The target is a universal stress protein from Paenibacillus.

Target sequence: MLFNNVLVPYDGTEQSRKALESAIDMLKLNPAAKLFVLHVYDFKKMYMADSVLTVPVSVNMEQYEIAEQIVEEAKQRVASLANETHVELQQGTPAQMILEFGKKHAIDFIVIGSRGLRPIGEWVLGSVSHHVVQHTQVPVLVIK

Starting minibinder: DDDDDDEDAGLVAVVLQRPSGRRFEFTLRLNSQAERNIERFRRAFRRAVENDEEGSPVMTEEDDELLQRVVRVLRILAQ

Predicted complex (target, then binder):
């Protein structure tokens, strides 16, 4: 029995696009499976950096607009997939939101991107991917 | 960072947790030798189970099902 609820954390980078395409290929052979694509954007740095007052309110609006463009682009990439798909946008701490989303939607497989390998053969993960891999209980496929 | 050669194309990592046990991490290439590499992954998982001090050191039906599902995904991606 294949996995039923697949999550792709997505930020519009080449690595996350490759992860999304891999998940799409994975789901084509299981038409009952659902695909969840989640983008998380975070305003918390602005609040936590109170002593550095260089980020105006208009920058927050631009970040939201960029986040919406990322979501719209992801919707276009999954538009031809026959499976049930959910493309979602949330505001918060990315790794935490991804893990909480996974529990809420009974995600049973995560496909996530990476930056590459270190000279000793270990993956070079972004901080979000690293945190997700360390704290999730479901299988994770990490895509280069 | 992103200028890997075609020989390194298809590099993936698999992170698994046994239903009753420990978390494992594996790396393999889904290139022209993908079936060989997938078989090496299958053997590595079985060896990791045999060395698992926290869980049963014997492959269970649940372990086999988990492994089969992941192998099928890897084969799909290797095509």
């Amino acid at each position: 029995m294949l996995f039923n609820n697949v999550l792709v954390p997505y930020d519009g980078t080449e690595q996350s696009r490759k992860a999304l395409e891999s998940a799409i290929d994975m789901l084509k052979l299981n038409p009952a499976a659902k695909l969840f694509v989640l983008h998380v954007y975070d305003f918390k740095k602005m609040y936590m950096a109170d002593s550095v007052l260089t980020v105006p309110v208009s920058v927050n609006m631009e970040q939201y607009e960029i986040a919406e463009q990322i979501v719209e682009e992801a919707k276009q990439r999954v538009a031809s997939l026959a499976n049930e798909t959910h493309v979602e946008l949330q505001q918060g701490t990315p790794a935490q939101m991804i893990l909480e989303f996974g529990k809420k939607h009974a995600i049973d497989f995560i496909v996530i991107g990476s930056r590459g390998l270190r000279p000793i053969g270990e993956w070079v993960l972004g901080s979000v991917s690293h945190h997700v891999v360390q704290h999730t209980q479901v299988p994770v496929l990490v895509i280069k | 960072d992103d200028d890997d050669d075609d020989e390194d194309a298809g590099l993936v990592a698999v992170v698994l947790q046994r239903p009753s046990g420990r978390r494992f991490e594996f790396t393999l290439r889904l290139n022209s030798q993908a079936e060989r590499n997938i078989e090496r992954f299958r053997r590595a998982f079985r060896r990791a189970v045999e060395n698992d001090e926290e869980g049963s050191p014997v492959m269970t039906e649940e372990d086999d099902e988990l492994l089969q599902r992941v192998v099928r995904v890897l084969r799909i991606l290797a095509q």

All structures and outcomes here are computed predictions about the binding interface, not measurements.

The first mutant is R23F, in the binder's second strand, where the arginine hydrogen-bonds to the backbone of target T136. In this model, R23F appears to leave the binder worse at binding the target. No reliable pose emerges, so the new contacts are unknown, but a phenylalanine side chain cannot donate that hydrogen bond. The starting design remains the incumbent.

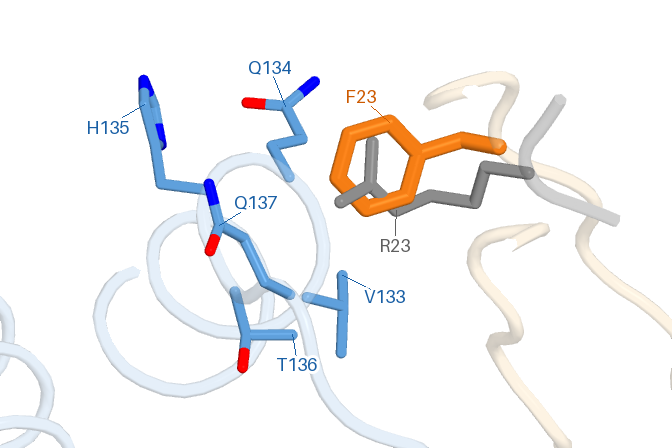
R23F beside target V133, Q134, H135, T136 and Q137, with the old side chain gray, the new one orange and target residues blue. These views use one predicted model apiece and draw its polar contacts as dashes; the text counts only contacts that most of the models share.

D4Y replaces an aspartate in the binder's acidic N-terminal loop that forms a salt bridge with target K144. The mutation is likely a wash and is not kept. The tyrosine finds no stable partner, and contacts along the binder's second helix shuffle a little. A salt bridge from a flexible, water-exposed tail may be worth little.

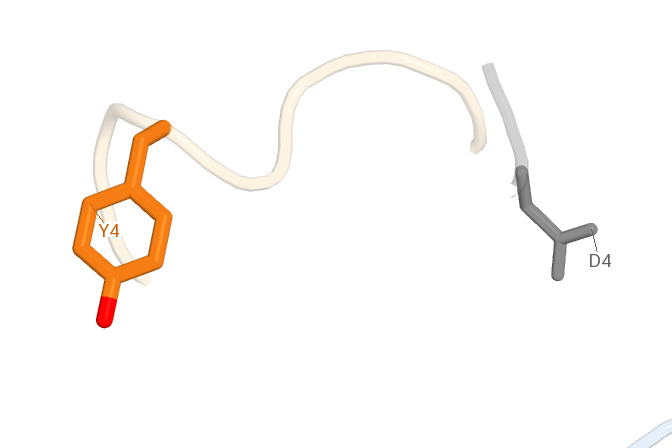
D4Y, with the old binder overlaid on the new pose and no target residue near enough to draw.

L66A+I76V shortens side chains in the binder's second helix, where L66 grazes target P139 and I76 rests on target L29. Against the target, this form is predicted to perform far worse than the incumbent, and it is dropped. It has no dependable pose. Lost hydrophobic packing is a plausible cause, though the effect cannot be assigned to either mutation alone.

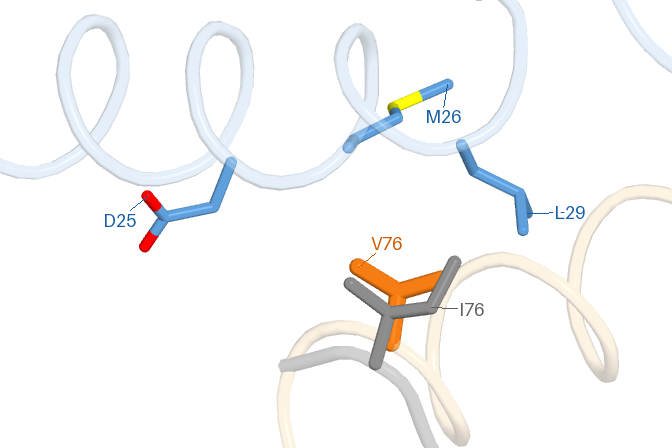
The I76V site with target D25, M26 and L29.

D1E+R23Y changes the binder's first residue, which has no lasting target contact, and the arginine bonded to the backbone of target T136. The variant's predicted affinity decreases, so the incumbent stays. Y23 lies against target Q134 without that hydrogen bond, and the pose shifts. D1E is not tested separately, but the earlier R23F result suggests that an aromatic ring is a poor substitute for this arginine.

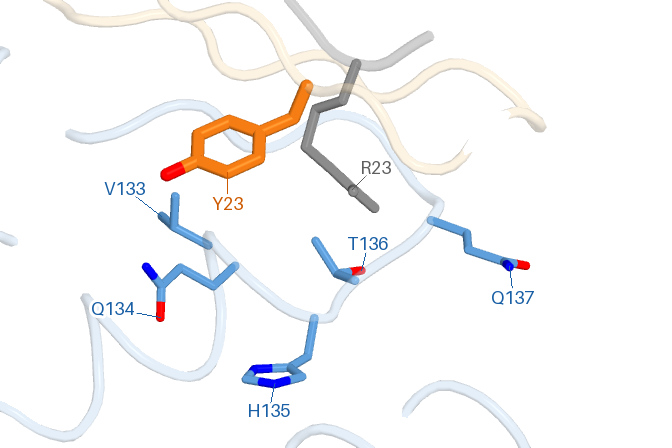
R23Y with target V133, Q134, H135, T136 and Q137.

I76L swaps the binder isoleucine lying on target L29 for its isomer. For I76L, computed binding is steady, and the isoleucine is retained. Leucine still covers L29, while binder L77 gains target M26 and binder R69 stops packing on target M1. This patch seems to accept either branching pattern in a hydrophobic side chain of this size.

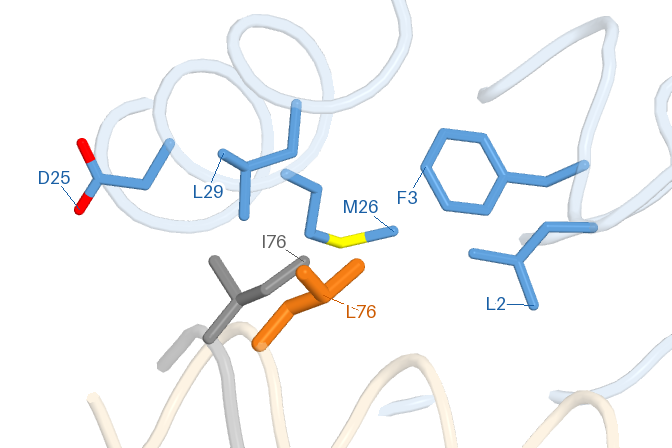
I76L with target L2, F3, D25, M26 and L29.

Q17V alters the binder's first strand, where the glutamine packs against target Q137. In this model, the mutation appears to make the binder far better at binding, and it becomes the incumbent. V17 touches both T136 and Q137 of the target. Elsewhere, binder D8 gains a salt bridge with target K144, and binder L16 eases off target P139. Valine favors strand geometry and is less flexible than glutamine, so it may steady the strand that pairs with the target while fitting snugly against this loop.

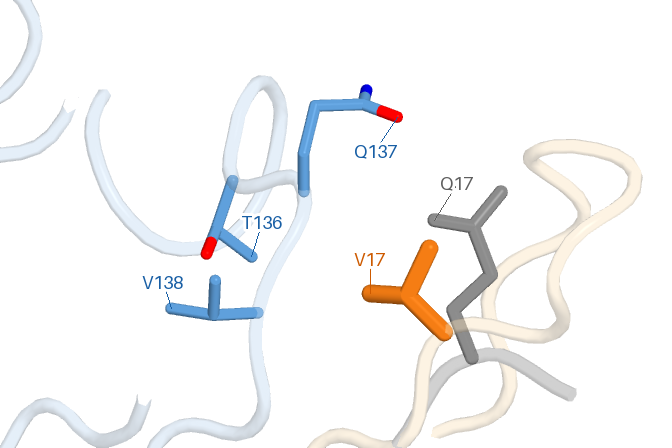
Q17V with target T136, Q137 and V138.

D8S removes the binder loop aspartate that now packs and pairs with target K144. It is likely neutral for binding and is not adopted. Serine makes no persistent contact, which suggests that this salt bridge contributes little to the gain from Q17V. As with D4, a visible charge pair need not be an important one.

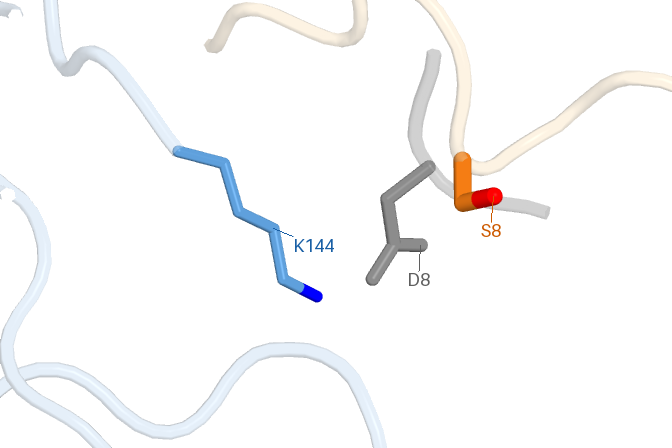
D8S with target K144.

T27P falls in the binder's second strand. The threonine touches target W123 in the starting design but has no consistent target contact in the incumbent. The T27P form is predicted to perform better than the incumbent and takes its place, carrying Q17V with it. Proline makes no consistent contact either, so the contacts do not explain the gain.

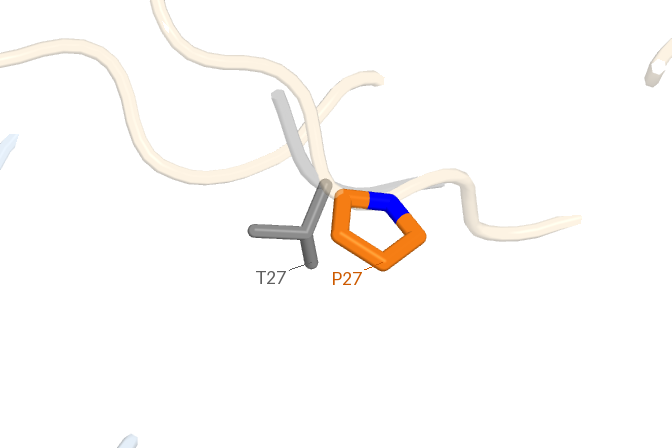
T27P, with no target residue close enough to show.

A13L+R69M changes both the binder's first strand and its second helix. A13 makes a backbone hydrogen bond with target V142, while R69 packs on target M1 and F3 and hydrogen-bonds to the M1 backbone. Predicted affinity increases, and both mutations join the incumbent. L13 keeps the backbone bond and adds packing on target W123 and V142. M69 gives up the arginine's hydrogen bond but nestles among target M1, L2, F3 and F109. Binder L11 also gains a backbone bond with target K144. Both new side chains plausibly bury more nonpolar surface, though their contributions cannot be separated.

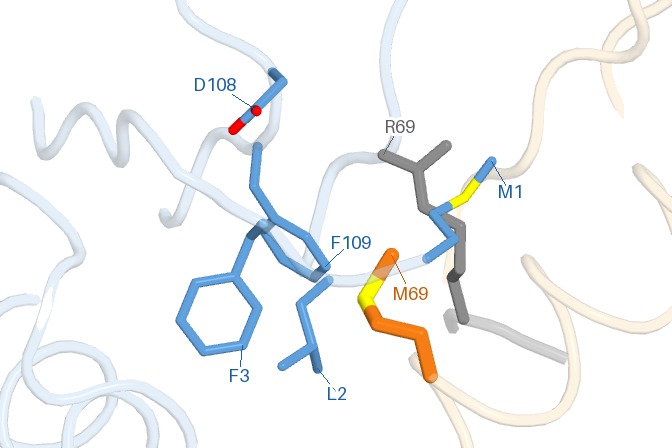
The R69M site with target M1, L2, F3, D108 and F109.

L16K puts a charge in the binder's first strand, at a leucine that only brushes target P139. For L16K, modelled binding is much lower, and the mutant is discarded. Lysine finds no lasting partner, and neighboring binder V17 loses target T136. The leucine may help hold the strand in position, a role that its light target contact would not reveal.

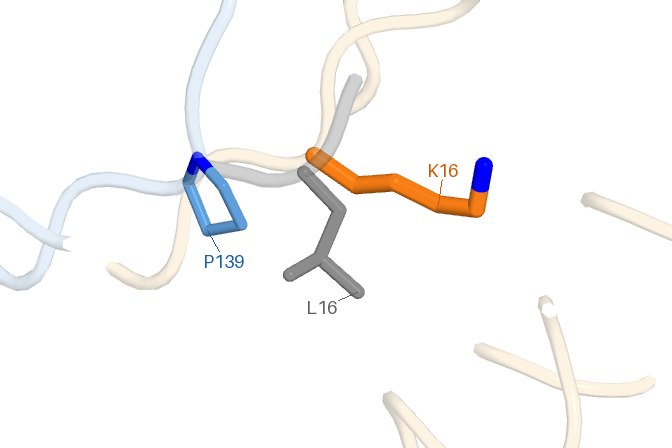
L16K with target P139.

L66Q makes a polar substitution in the binder's second helix, where L66 now rests on target M1. In this model, it appears to leave the binder no better or worse at binding, and leucine stays. Q66 lies against target P139 instead, and binder R72 picks up target L2. The position apparently does not require a strictly hydrophobic side chain.

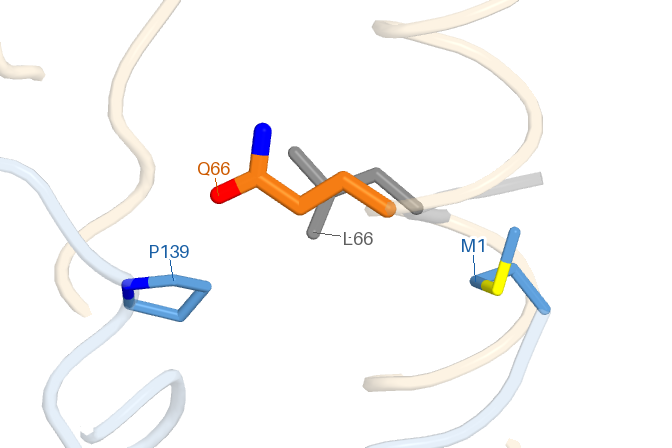
L66Q with target M1 and P139.

L74E introduces an acid into the same binder helix, replacing a leucine in marginal contact with target L141. It is likely a large setback and is not carried forward. E74 has no stable target contact, and the pose moves. Binder V17 loses target T136, and binder R23 trades its hold on target Q134 for a bond to the backbone of target V133. A charge in these nonpolar surroundings may disturb how the helix seats, with effects reaching the strands.

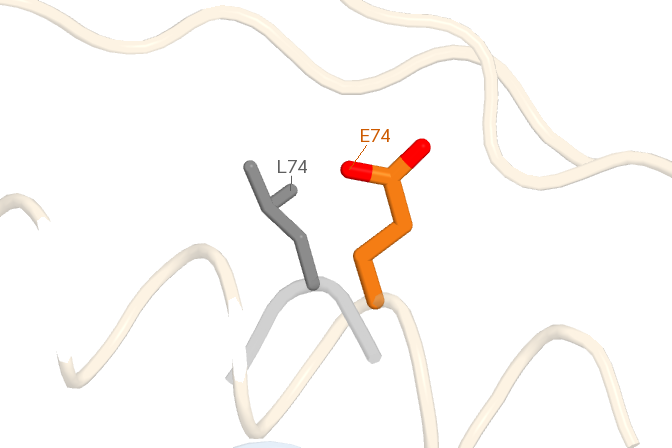
L74E, with the old binder overlaid on the new pose and no target residue within drawing range.

L66F places an aromatic ring where the binder's leucine meets target M1. Against the target, this form is predicted to perform far worse than the incumbent, which stays. F66 reaches target L2, F109 and P139, but binder M69 exchanges target L2 for L29, and binder R23 loses its packing and hydrogen bond at target Q134. Since flexible glutamine is tolerated here, the rigid ring probably crowds the site. Its added contacts come at the expense of others.

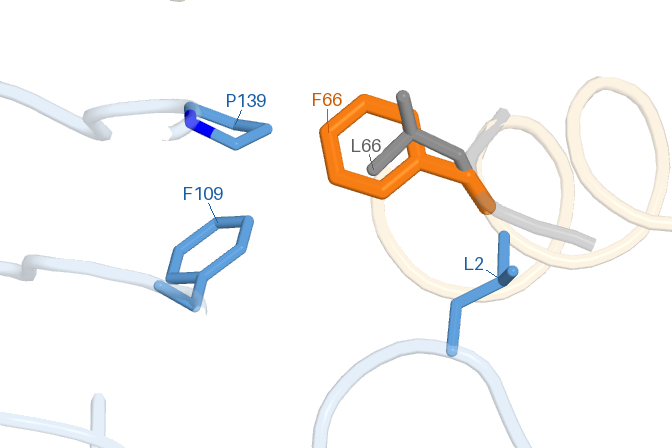
L66F with target L2, F109 and P139, the old binder overlaid on the new pose.

V73L enlarges the binder helix residue that sits on target F3 and M26. The variant's computed affinity decreases, so valine is kept. L73 holds both contacts and extends to target F109, which binder M69 then loses. The two side chains seem to compete for the same space, with the smaller valine letting methionine settle in.

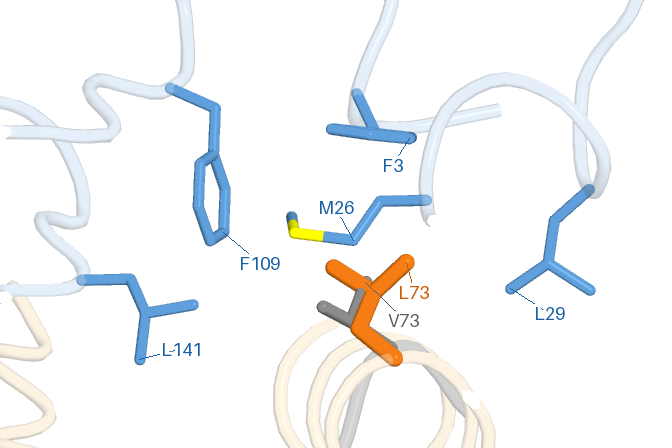
V73L with target F3, M26, L29, F109 and L141.

I76L is tried on the current incumbent, whose isoleucine packs on target D25 and L29. Predicted binding again holds steady, and the mutation is not taken up. L76 touches target M26 and L29, and binder R72 loses L29. Binder L11 and P27 gain target L117 and W123, respectively, without evident benefit. A matching result in two backgrounds supports treating these isomers as interchangeable here.

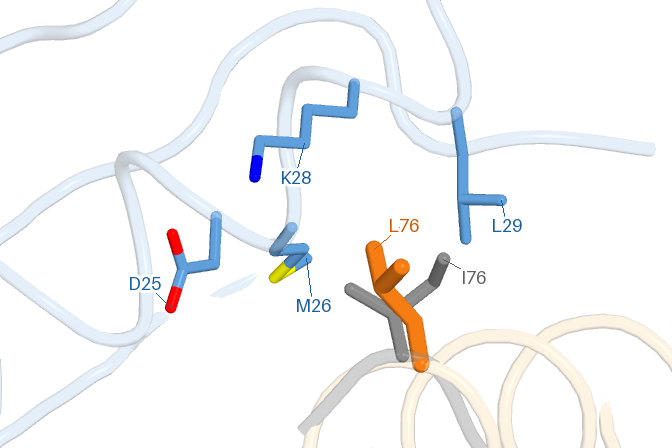
I76L with target D25, M26, K28 and L29.

P27N replaces the proline in the binder's second strand, which has no regular target contact. In this model, binding appears unchanged, and proline remains. Asparagine likewise makes no regular contact. The earlier gain therefore seems not to depend on proline's ring and may come from removing threonine, although the contacts offer no reason why.

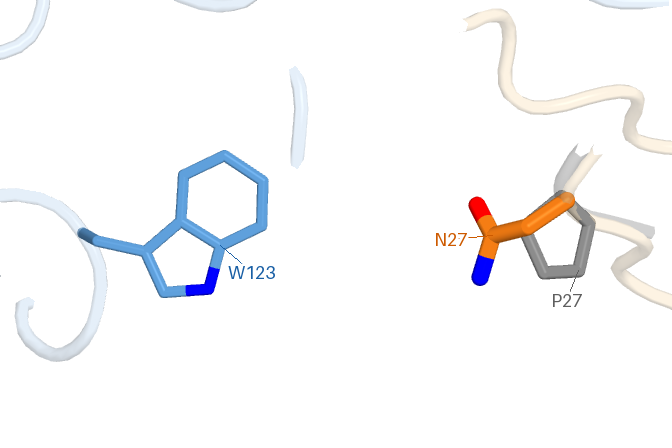
P27N with target W123.

The best design overall carries A13L+Q17V+T27P+R69M. It is predicted to bind far better than the starting design, and its interface is modelled with confidence.

Final sequence: DDDDDDEDAGLVLVVLVRPSGRRFEFPLRLNSQAERNIERFRRAFRRAVENDEEGSPVMTEEDDELLQMVVRVLRILAQ

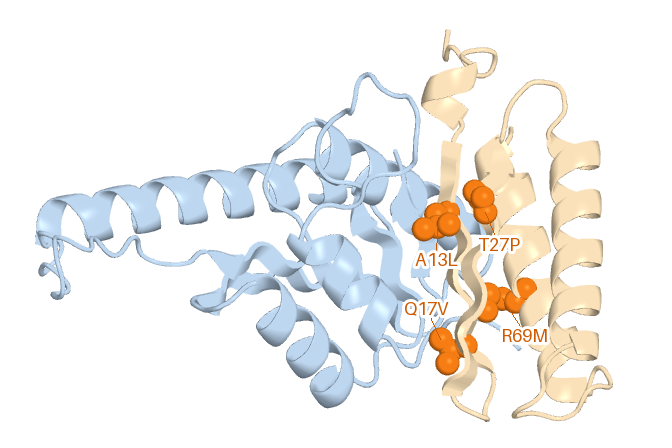
The final complex, with the target pale blue, the binder pale orange and the side chains that differ from the start as orange spheres.

The predictions favor a binder that pairs a strand with the target's own and lays a helix across the adjacent hydrophobic patch. Binder positions 11, 13 and 15 make backbone hydrogen bonds with target K144, V142 and V140, and their nonpolar side chains cover target W123 and V133. A compact valine at binder 17, against target T136 and Q137, gives the clearest single gain. Arginine is preferred at binder 23, where it bonds to the target backbone from Q134 to T136.

On the helix, the predictions favor methionine at binder 69 among target M1, L2, F3 and F109, though it is tested only together with leucine at 13. Binder 73 suits valine against target F3 and M26, and binder 76 takes isoleucine or leucine against target L29. Binder 66 accepts leucine or glutamine, and 27 does better with proline or asparagine than with threonine. Salt bridges from the binder's tail to target K144 appear individually dispensable.

The changes predicted to weaken binding, and so best avoided, are aromatic rings at binder 23 or 66, extra bulk at 73, shortening 66 and 76 together, and charges in place of the leucines at 16 and 74, however lightly those leucines touch the target.